Mutating a nanobody against a Mollicutes rhodanese-like protein

The target is a rhodanese-like domain-containing protein from Mollicutes.

Target sequence: MKNSIEISNEKFFELLDKGWQVIDVRDKYEYENFEKFLPSLNISYPEVLEDVKKKWPNLDAKLIFVCNHGNRSGLTARYLHKLGYFNVYVLDTGIAGL

Starting nanobody: QVQLVESGGGLVQPGGRLRLSCAASGFTSPIDIMQWYRQSPGTERELVAAILVSDNFTDYGDSVKGRFTISRDNAKTTVYLEMNSLKPEDTATYYCSALARGKMYWGRGTQVTVSS

This is the structural model for those sequences.
């Protein structure tokens, strides 16, 4: 059950090959000054939670959320699932495990 | 009128315990997420703990995991932060936050000071 949202490094790269978008939910300072995965879009937690339907009007949006160790991204993905976004995942290890 | 009111902050010695409370009132839409943040002078605010109201999924900042616990009451109007094994680096203003209808609301904060 938990592994339906949290994905391994191997699955992460598989989904990237299929065109899934990486959303880095770390704050701007973290994203600009520390190791990051590219390509990615930085939308900081908690701003990522606001106005989700404006950001992703299509419920079929294919998103992988990342942060340092998975905490902020895990809650973000679960919230989007409650809103009907069923193609969202979290990199289980966070950026630290890449 | 939407309000989030924190209480329970104070001065405590290292190794001590505190319980913070956040009372939510005036919300016309269901609250989806309740959270605690903290901020020390000269730093960015950081997530301490969060709870997804629908299923009580909880998550914690790395620095507090295992020491702090977020919970809420049966009436879903109050969220708590149980803080154990407090350290000087836990000194901060602690803010309650709630997400409702896609908008984030913030309390005014309560001060926690951990000092010998």
């Amino acid at each position: 059950m938990k592994n339906s949202i949290e994905i391994s490094n191997e699955k992460f790269f598989e989904l990237l090959d299929k065109g899934w978008q990486v959303i880095d939910v770390r704050d701007k300072y973290e994203y600009e000054n520390f190791e990051k995965f590219l390509p990615s879009l930085n939308i900081s937690y908690p701003e990522v939670l606001e106005d989700v339907k404006k950001k992703w009007p299509n419920l079929d949006a294919k998103l992988i959320f990342v942060c340092n160790h998975g905490n902020r991204s895990g809650l973000t993905a679960r919230y989007l699932h409650k809103l009907g976004y069923f193609n969202v995942y979290v990199l289980d290890t966070g950026i630290a495990g890449l | 009128q939407v309000q989030l009111v924190e209480s329970g902050g104070g001065l405590v010695q290292p190794g001590g315990r505190l319980r913070l409370s956040c009372a939510a009132s005036g919300f016309t839409s269901p609250i989806d997420i309740m959270q605690w943040y903290r901020q020390s002078p000269g730093t960015e605010r950081e997530l301490v703990a969060a709870i997804l109201v629908s299923d009580n999924f909880t998550d914690y900042g790395d620095s507090v995991k295992g020491r702090f616990t977020i919970s809420r009451d049966n009436a879903k109007t109050t969220v708590y932060l149980e803080m154990n094994s407090l350290k000087p680096e836990d000194t901060a203003t602690y803010y309650c936050s709630a997400l409702a209808r896609g908008k984030m609301y913030w309390g005014r904060g309560t001060q926690v000071t951990v000092s010998s």

All structures and effects on binding here came from computed predictions, and none was measured.

The first variant carried S54D in the binder's CDR2 (numbered sequentially, not by an antibody scheme), where serine had grazed target K82. Predicted recognition of the target was intact but no better, so the starting design remained the incumbent. The aspartate formed a salt bridge with K82, perhaps offset by binder E44 approaching the like-charged target D27.

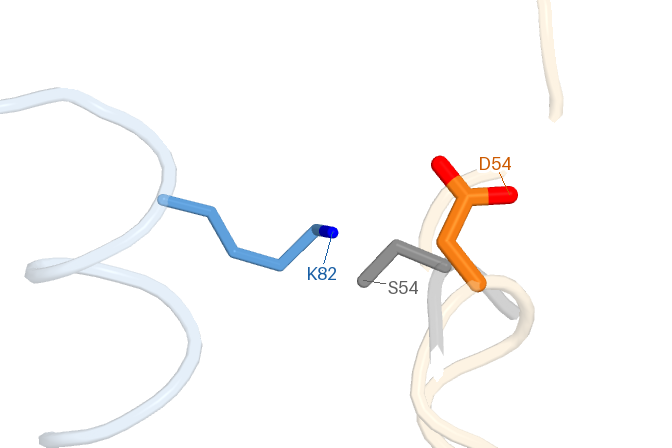
S54D beside target K82, with the old side chain gray, the new one orange and target residues blue. Only one of the repeated predictions is pictured each time, with dashes for its possible hydrogen bonds; some don't hold up in repeat predictions, and the text doesn't count them.

Next came I33M, L99F and G102D. Binder I33 had packed against target L49, L75 and Y79, L99 against L49 and Y79, and G102 had shared a backbone hydrogen bond with target D51. Grafting these onto the incumbent greatly loosened its predicted grip. Methionine traded L75 and Y79 for target Y45, phenylalanine added E50, and aspartate paired with target K53 but lost the backbone bond. Disrupted packing and that missing bond may have outweighed the salt bridge.

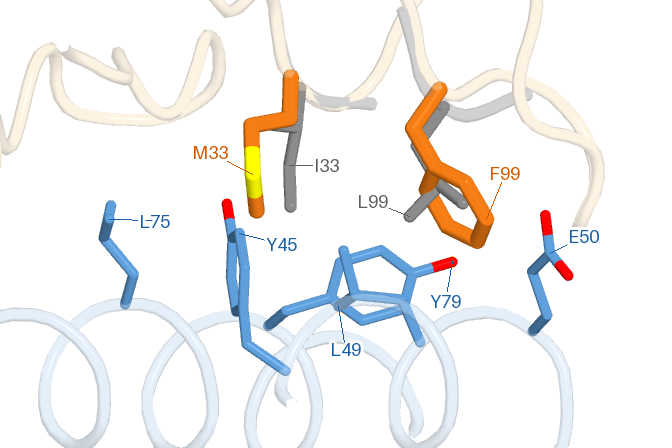
I33M and L99F with target Y45, L49, E50, L75 and Y79.

A50I, D59H and M104N followed. Binder A50 had brushed target Y45 and L75, D59 had rested on N71, and M104 had lain across P46, L49 and E50. Predicted affinity decreased sharply. No reliable pose emerged, so crowding at binder position 50 and lost hydrophobic packing at 104 were only guesses.

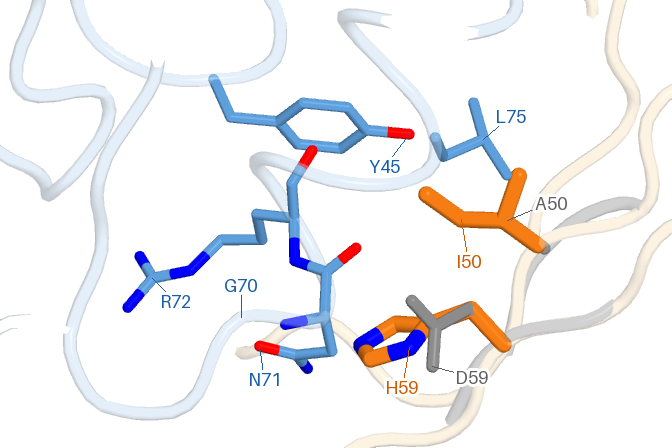
D59H and A50I laid onto the earlier design's pose, near target Y45, G70, N71, R72 and L75.

S54R and D55R replaced two binder residues at the fringe of target K82, while G102S changed the glycine bonded to target D51. Expected affinity was severely compromised, and the binder could not be placed with confidence. Arginines facing target R78 and K82 could plausibly have been repelled.

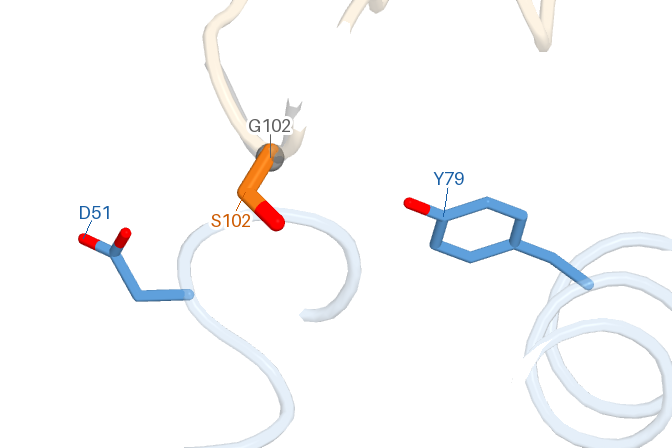
G102S laid onto the earlier design's pose, near target D51 and Y79.

D55S and K103R altered two peripheral binder residues, the first near target K82 and the second near E50 and D51. Modelled recognition was about the same, and neither was kept. Serine made no lasting contact, and arginine only skimmed E50. Binder D32 gained a salt bridge to K82, perhaps balancing some lost packing on target Y45 and P46.

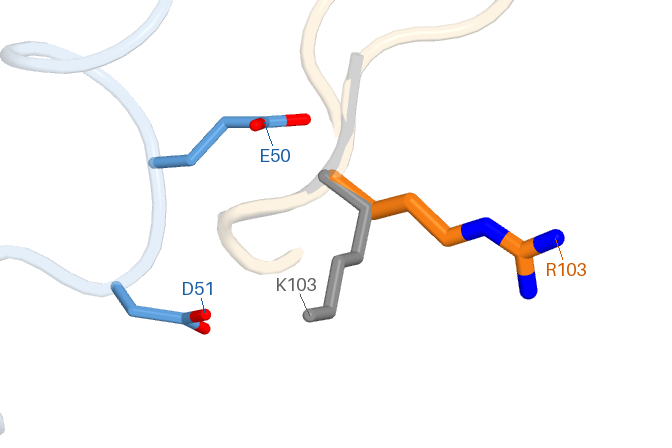
K103R near target E50 and D51.

Another variant paired D55E, at the edge of target K82, with G102S, at the backbone bond to target D51. It left the predicted grip unchanged, and the incumbent stayed. Glutamate just reached target R78, and serine preserved the backbone bond. Since serine was tolerated here, the arginines became the likelier culprits in the earlier G102S variant.

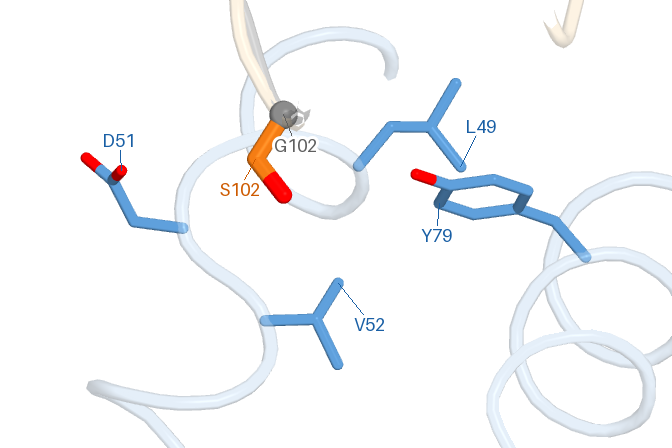
G102S with target L49, D51, V52 and Y79.

D55H and L99F then replaced the binder aspartate near target K82 and the leucine on target L49 and Y79. Predicted affinity decreased. Histidine packed on target R78 and phenylalanine again added E50, but binder I33, Q35 and Y37 lost packing on target Y79, Y45 and P46, respectively. The larger ring may have pushed its neighbours off the surface, though it was never tested alone.

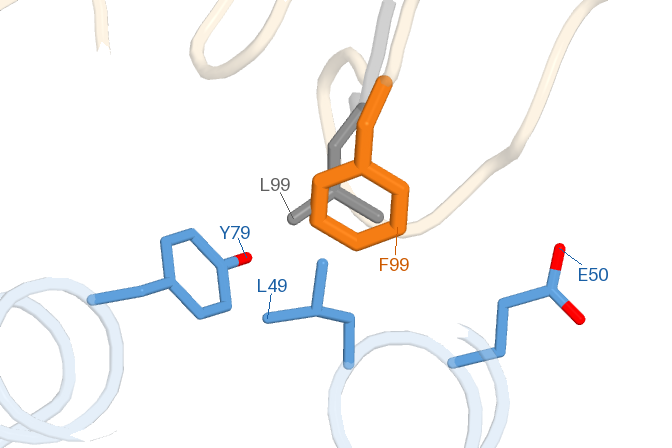
L99F with target L49, E50 and Y79.

F57R was tried by itself, removing a CDR2 ring that had covered target L75 and R78. Expected affinity was compromised. The arginine still touched R78, but put two positive charges together and gave up L75. Binder I33 and L52 also lost packing, suggesting that the ring had supported the surrounding patch.

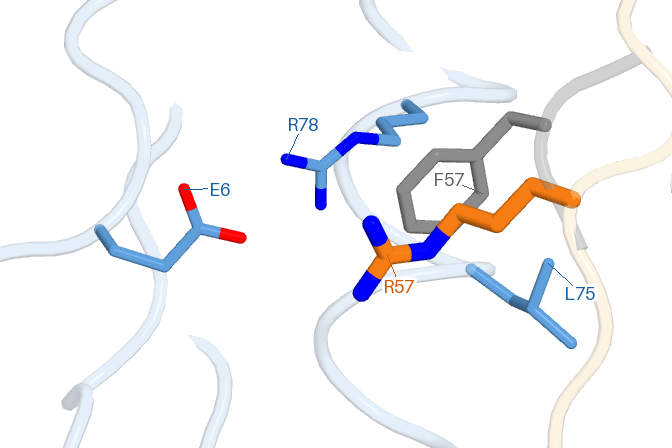
F57R with target E6, L75 and R78.

L52F was also a single mutation, at a CDR2 leucine that had packed only on target R78. Predicted recognition was better, and this variant became the incumbent. Phenylalanine spread across L75, R78, Y79 and K82 on the target helix, while binder A50 settled onto L75 and D55 formed a salt bridge with R78. The ring probably filled space that leucine had left open: long arginine and lysine side chains offer nonpolar surface as well as charge.

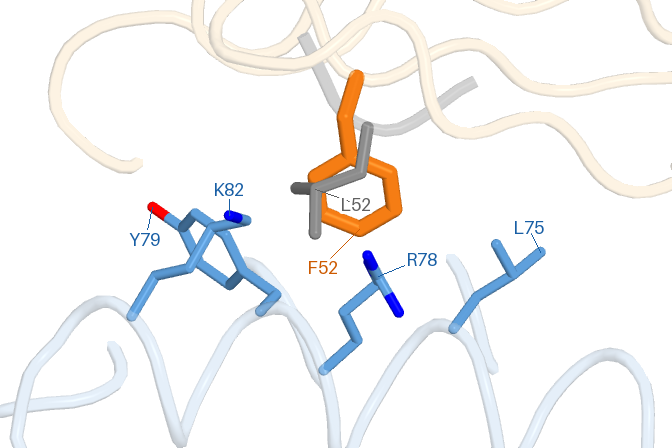
L52F with target L75, R78, Y79 and K82.

S54N and L99I came next, changing the binder serine beside target K82 and the leucine on target L49 and Y79. The modelled grip became much looser. The pose shifted, asparagine found no stable partner, and isoleucine moved to target Y45 and P46, while binder D32 and I33 came off Y79. Isoleucine branches closer to the backbone than leucine and may have fitted poorly despite being equally large.

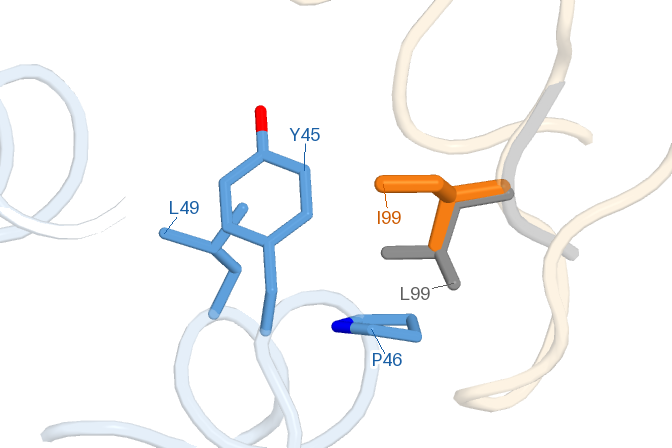
L99I near target Y45, P46 and L49, with the old binder laid onto the new pose.

S54D returned, this time with M104L. Binder S54 had only grazed target K82, whereas M104 had packed on P46, L49 and E50 and made a backbone hydrogen bond to E50. Predicted affinity increased, and both mutations were carried forward. Aspartate packed against K82 and formed a salt bridge, while leucine let go of L49 but kept the rest. S54D alone had been neutral, so the less flexible leucine may have helped, but F52 was now present too and the credit could not be divided.

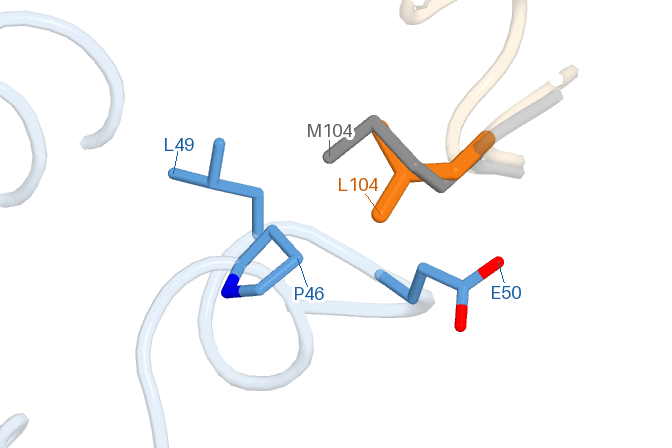
M104L with target P46, L49 and E50.

L99V and G102R changed the binder's CDR3 where it touched target L49 and Y79 and bonded to D51. Expected affinity was badly compromised, with no dependable pose to inspect. Valine may have been too short, or arginine unwelcome near target K53.

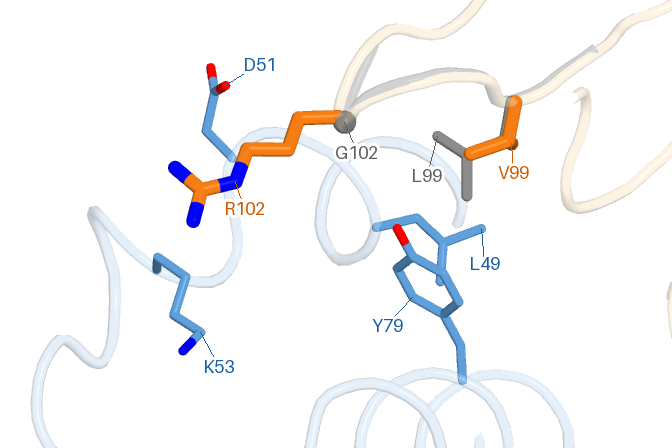
G102R and L99V laid onto the earlier design's pose, near target L49, D51, K53 and Y79.

F52L and L104M restored two starting residues, accompanied by R101Q. Binder F52 had spanned target L75, R78, Y79 and K82, L104 had sat on P46 and E50, and R101 had lacked a steady partner. Predicted recognition was far poorer. Leucine missed L75, methionine traded P46 for L49, and glutamine stayed unengaged. The contacts that binder A50 and D55 had gained with F52 also vanished, consistent with that ring organizing its neighbours.

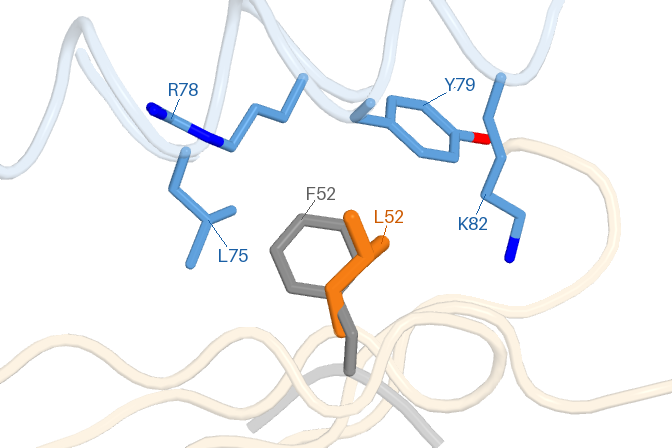
F52L with target L75, R78, Y79 and K82.

D32S, D55F and D59G removed three binder aspartates. D32 had packed on target Y79, D55 had formed salt bridges with R78 and K82, and D59 had touched N71 and L75. The predicted grip weakened drastically, and no convincing pose remained. Shedding so much negative charge opposite a basic helix may have hurt, but no single mutation could be blamed.

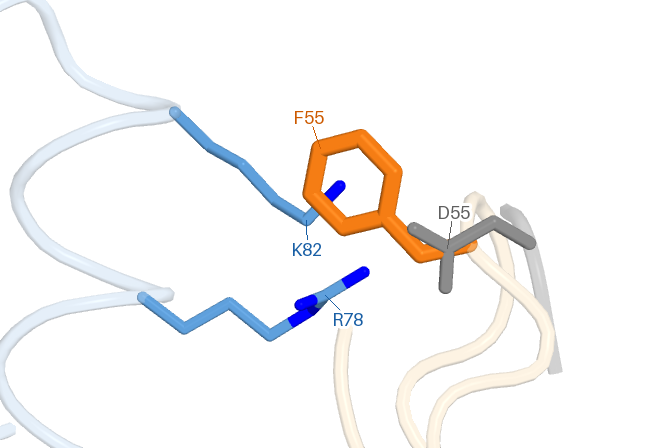
D55F laid onto the earlier design's pose, near target R78 and K82.

D55N, F57Y and A100H were then combined. Binder D55 had paired with target R78 and K82, F57 had covered L75 and R78, and A100 had made no steady contact. Predicted affinity increased, making this the incumbent. Tyrosine kept the ring packing and added a hydrogen bond to R78, while neither asparagine nor histidine held a target contact. That bond was the most visible explanation, although F57Y was not isolated. The D55 salt bridges were evidently dispensable in this setting.

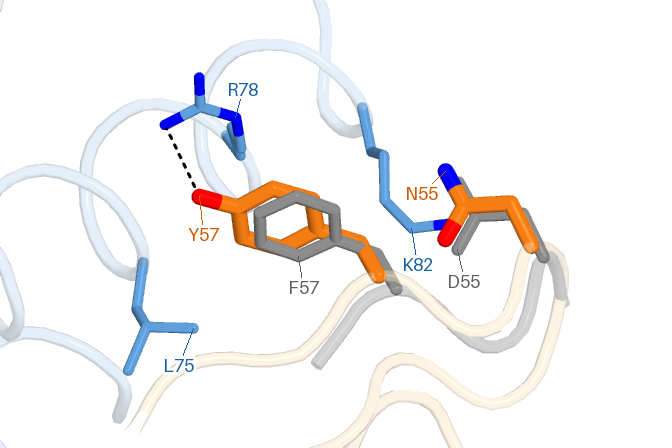
F57Y and D55N with target L75, R78 and K82.

D32E, F52Y and D59E each enlarged a binder side chain. D32 had rested on target Y79, F52 on L75, R78, Y79 and K82, and D59 on N71 and L75. Expected affinity was heavily compromised. Yet all that packing persisted, E32 added a hydrogen bond to Y79, and Y52 hydrogen-bonded to the backbone at L75 and Y79. The contacts did not explain the loss, though burying a hydroxyl can cost more than its bonds repay.

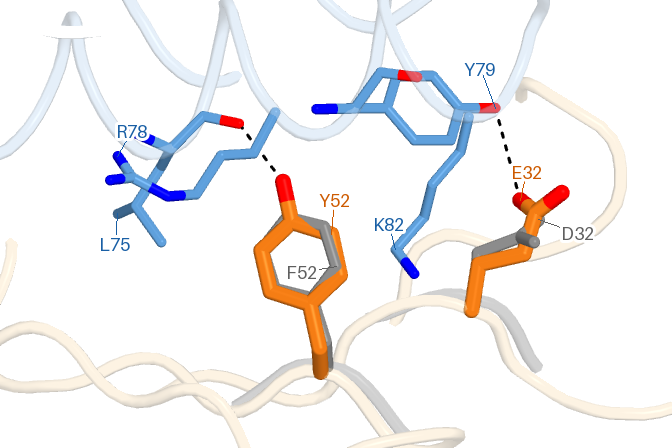
F52Y and D32E with target L75, R78, Y79 and K82.

The best design overall carried L52F, S54D, D55N, F57Y, A100H and M104L. It was predicted to bind far better than the start, with a confidently modelled interface.

Final nanobody: QVQLVESGGGLVQPGGRLRLSCAASGFTSPIDIMQWYRQSPGTERELVAAIFVDNNYTDYGDSVKGRFTISRDNAKTTVYLEMNSLKPEDTATYYCSALHRGKLYWGRGTQVTVSS

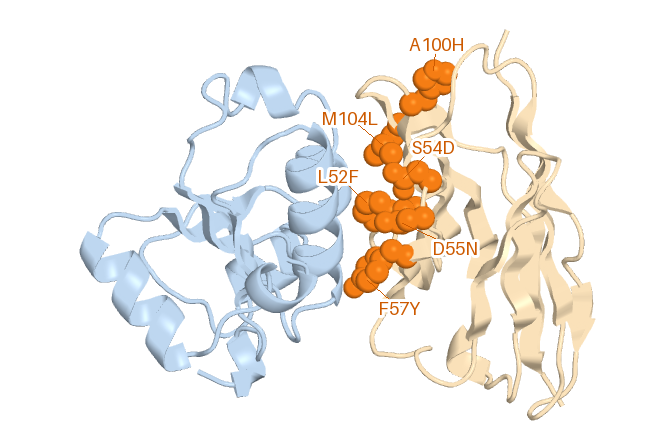
The whole final complex, target pale blue and binder pale orange, with side chains that differ from the start as orange spheres.

For the target helix bearing L75, R78, Y79 and K82, the predictions favored aromatic rings from the binder's CDR2. Phenylalanine at binder position 52 had the clearest support, and position 57 suited a ring, with tyrosine able to hydrogen-bond to R78. Aspartate at binder position 54 complemented K82, although it brought no gain alone, and position 55 accepted several polar residues. Binder D32 and I33 stayed on Y79, and A50 and D59 on L75.

Around target Y45, P46, L49 and E50, the predictions favored leucines at binder positions 99 and 104, alongside the unchanged Q35, Y37 and L47. Binder position 102 was best left as glycine or serine, preserving the backbone bond to target D51, and binder Y60 and D62 supplied hydrogen bonds to target N71.

The predictions disfavored arginine facing R78 and K82, removing several binder aspartates together, and every variant that replaced binder L99, though those always carried other mutations too. An added hydrogen bond or salt bridge was no assurance of better predicted binding.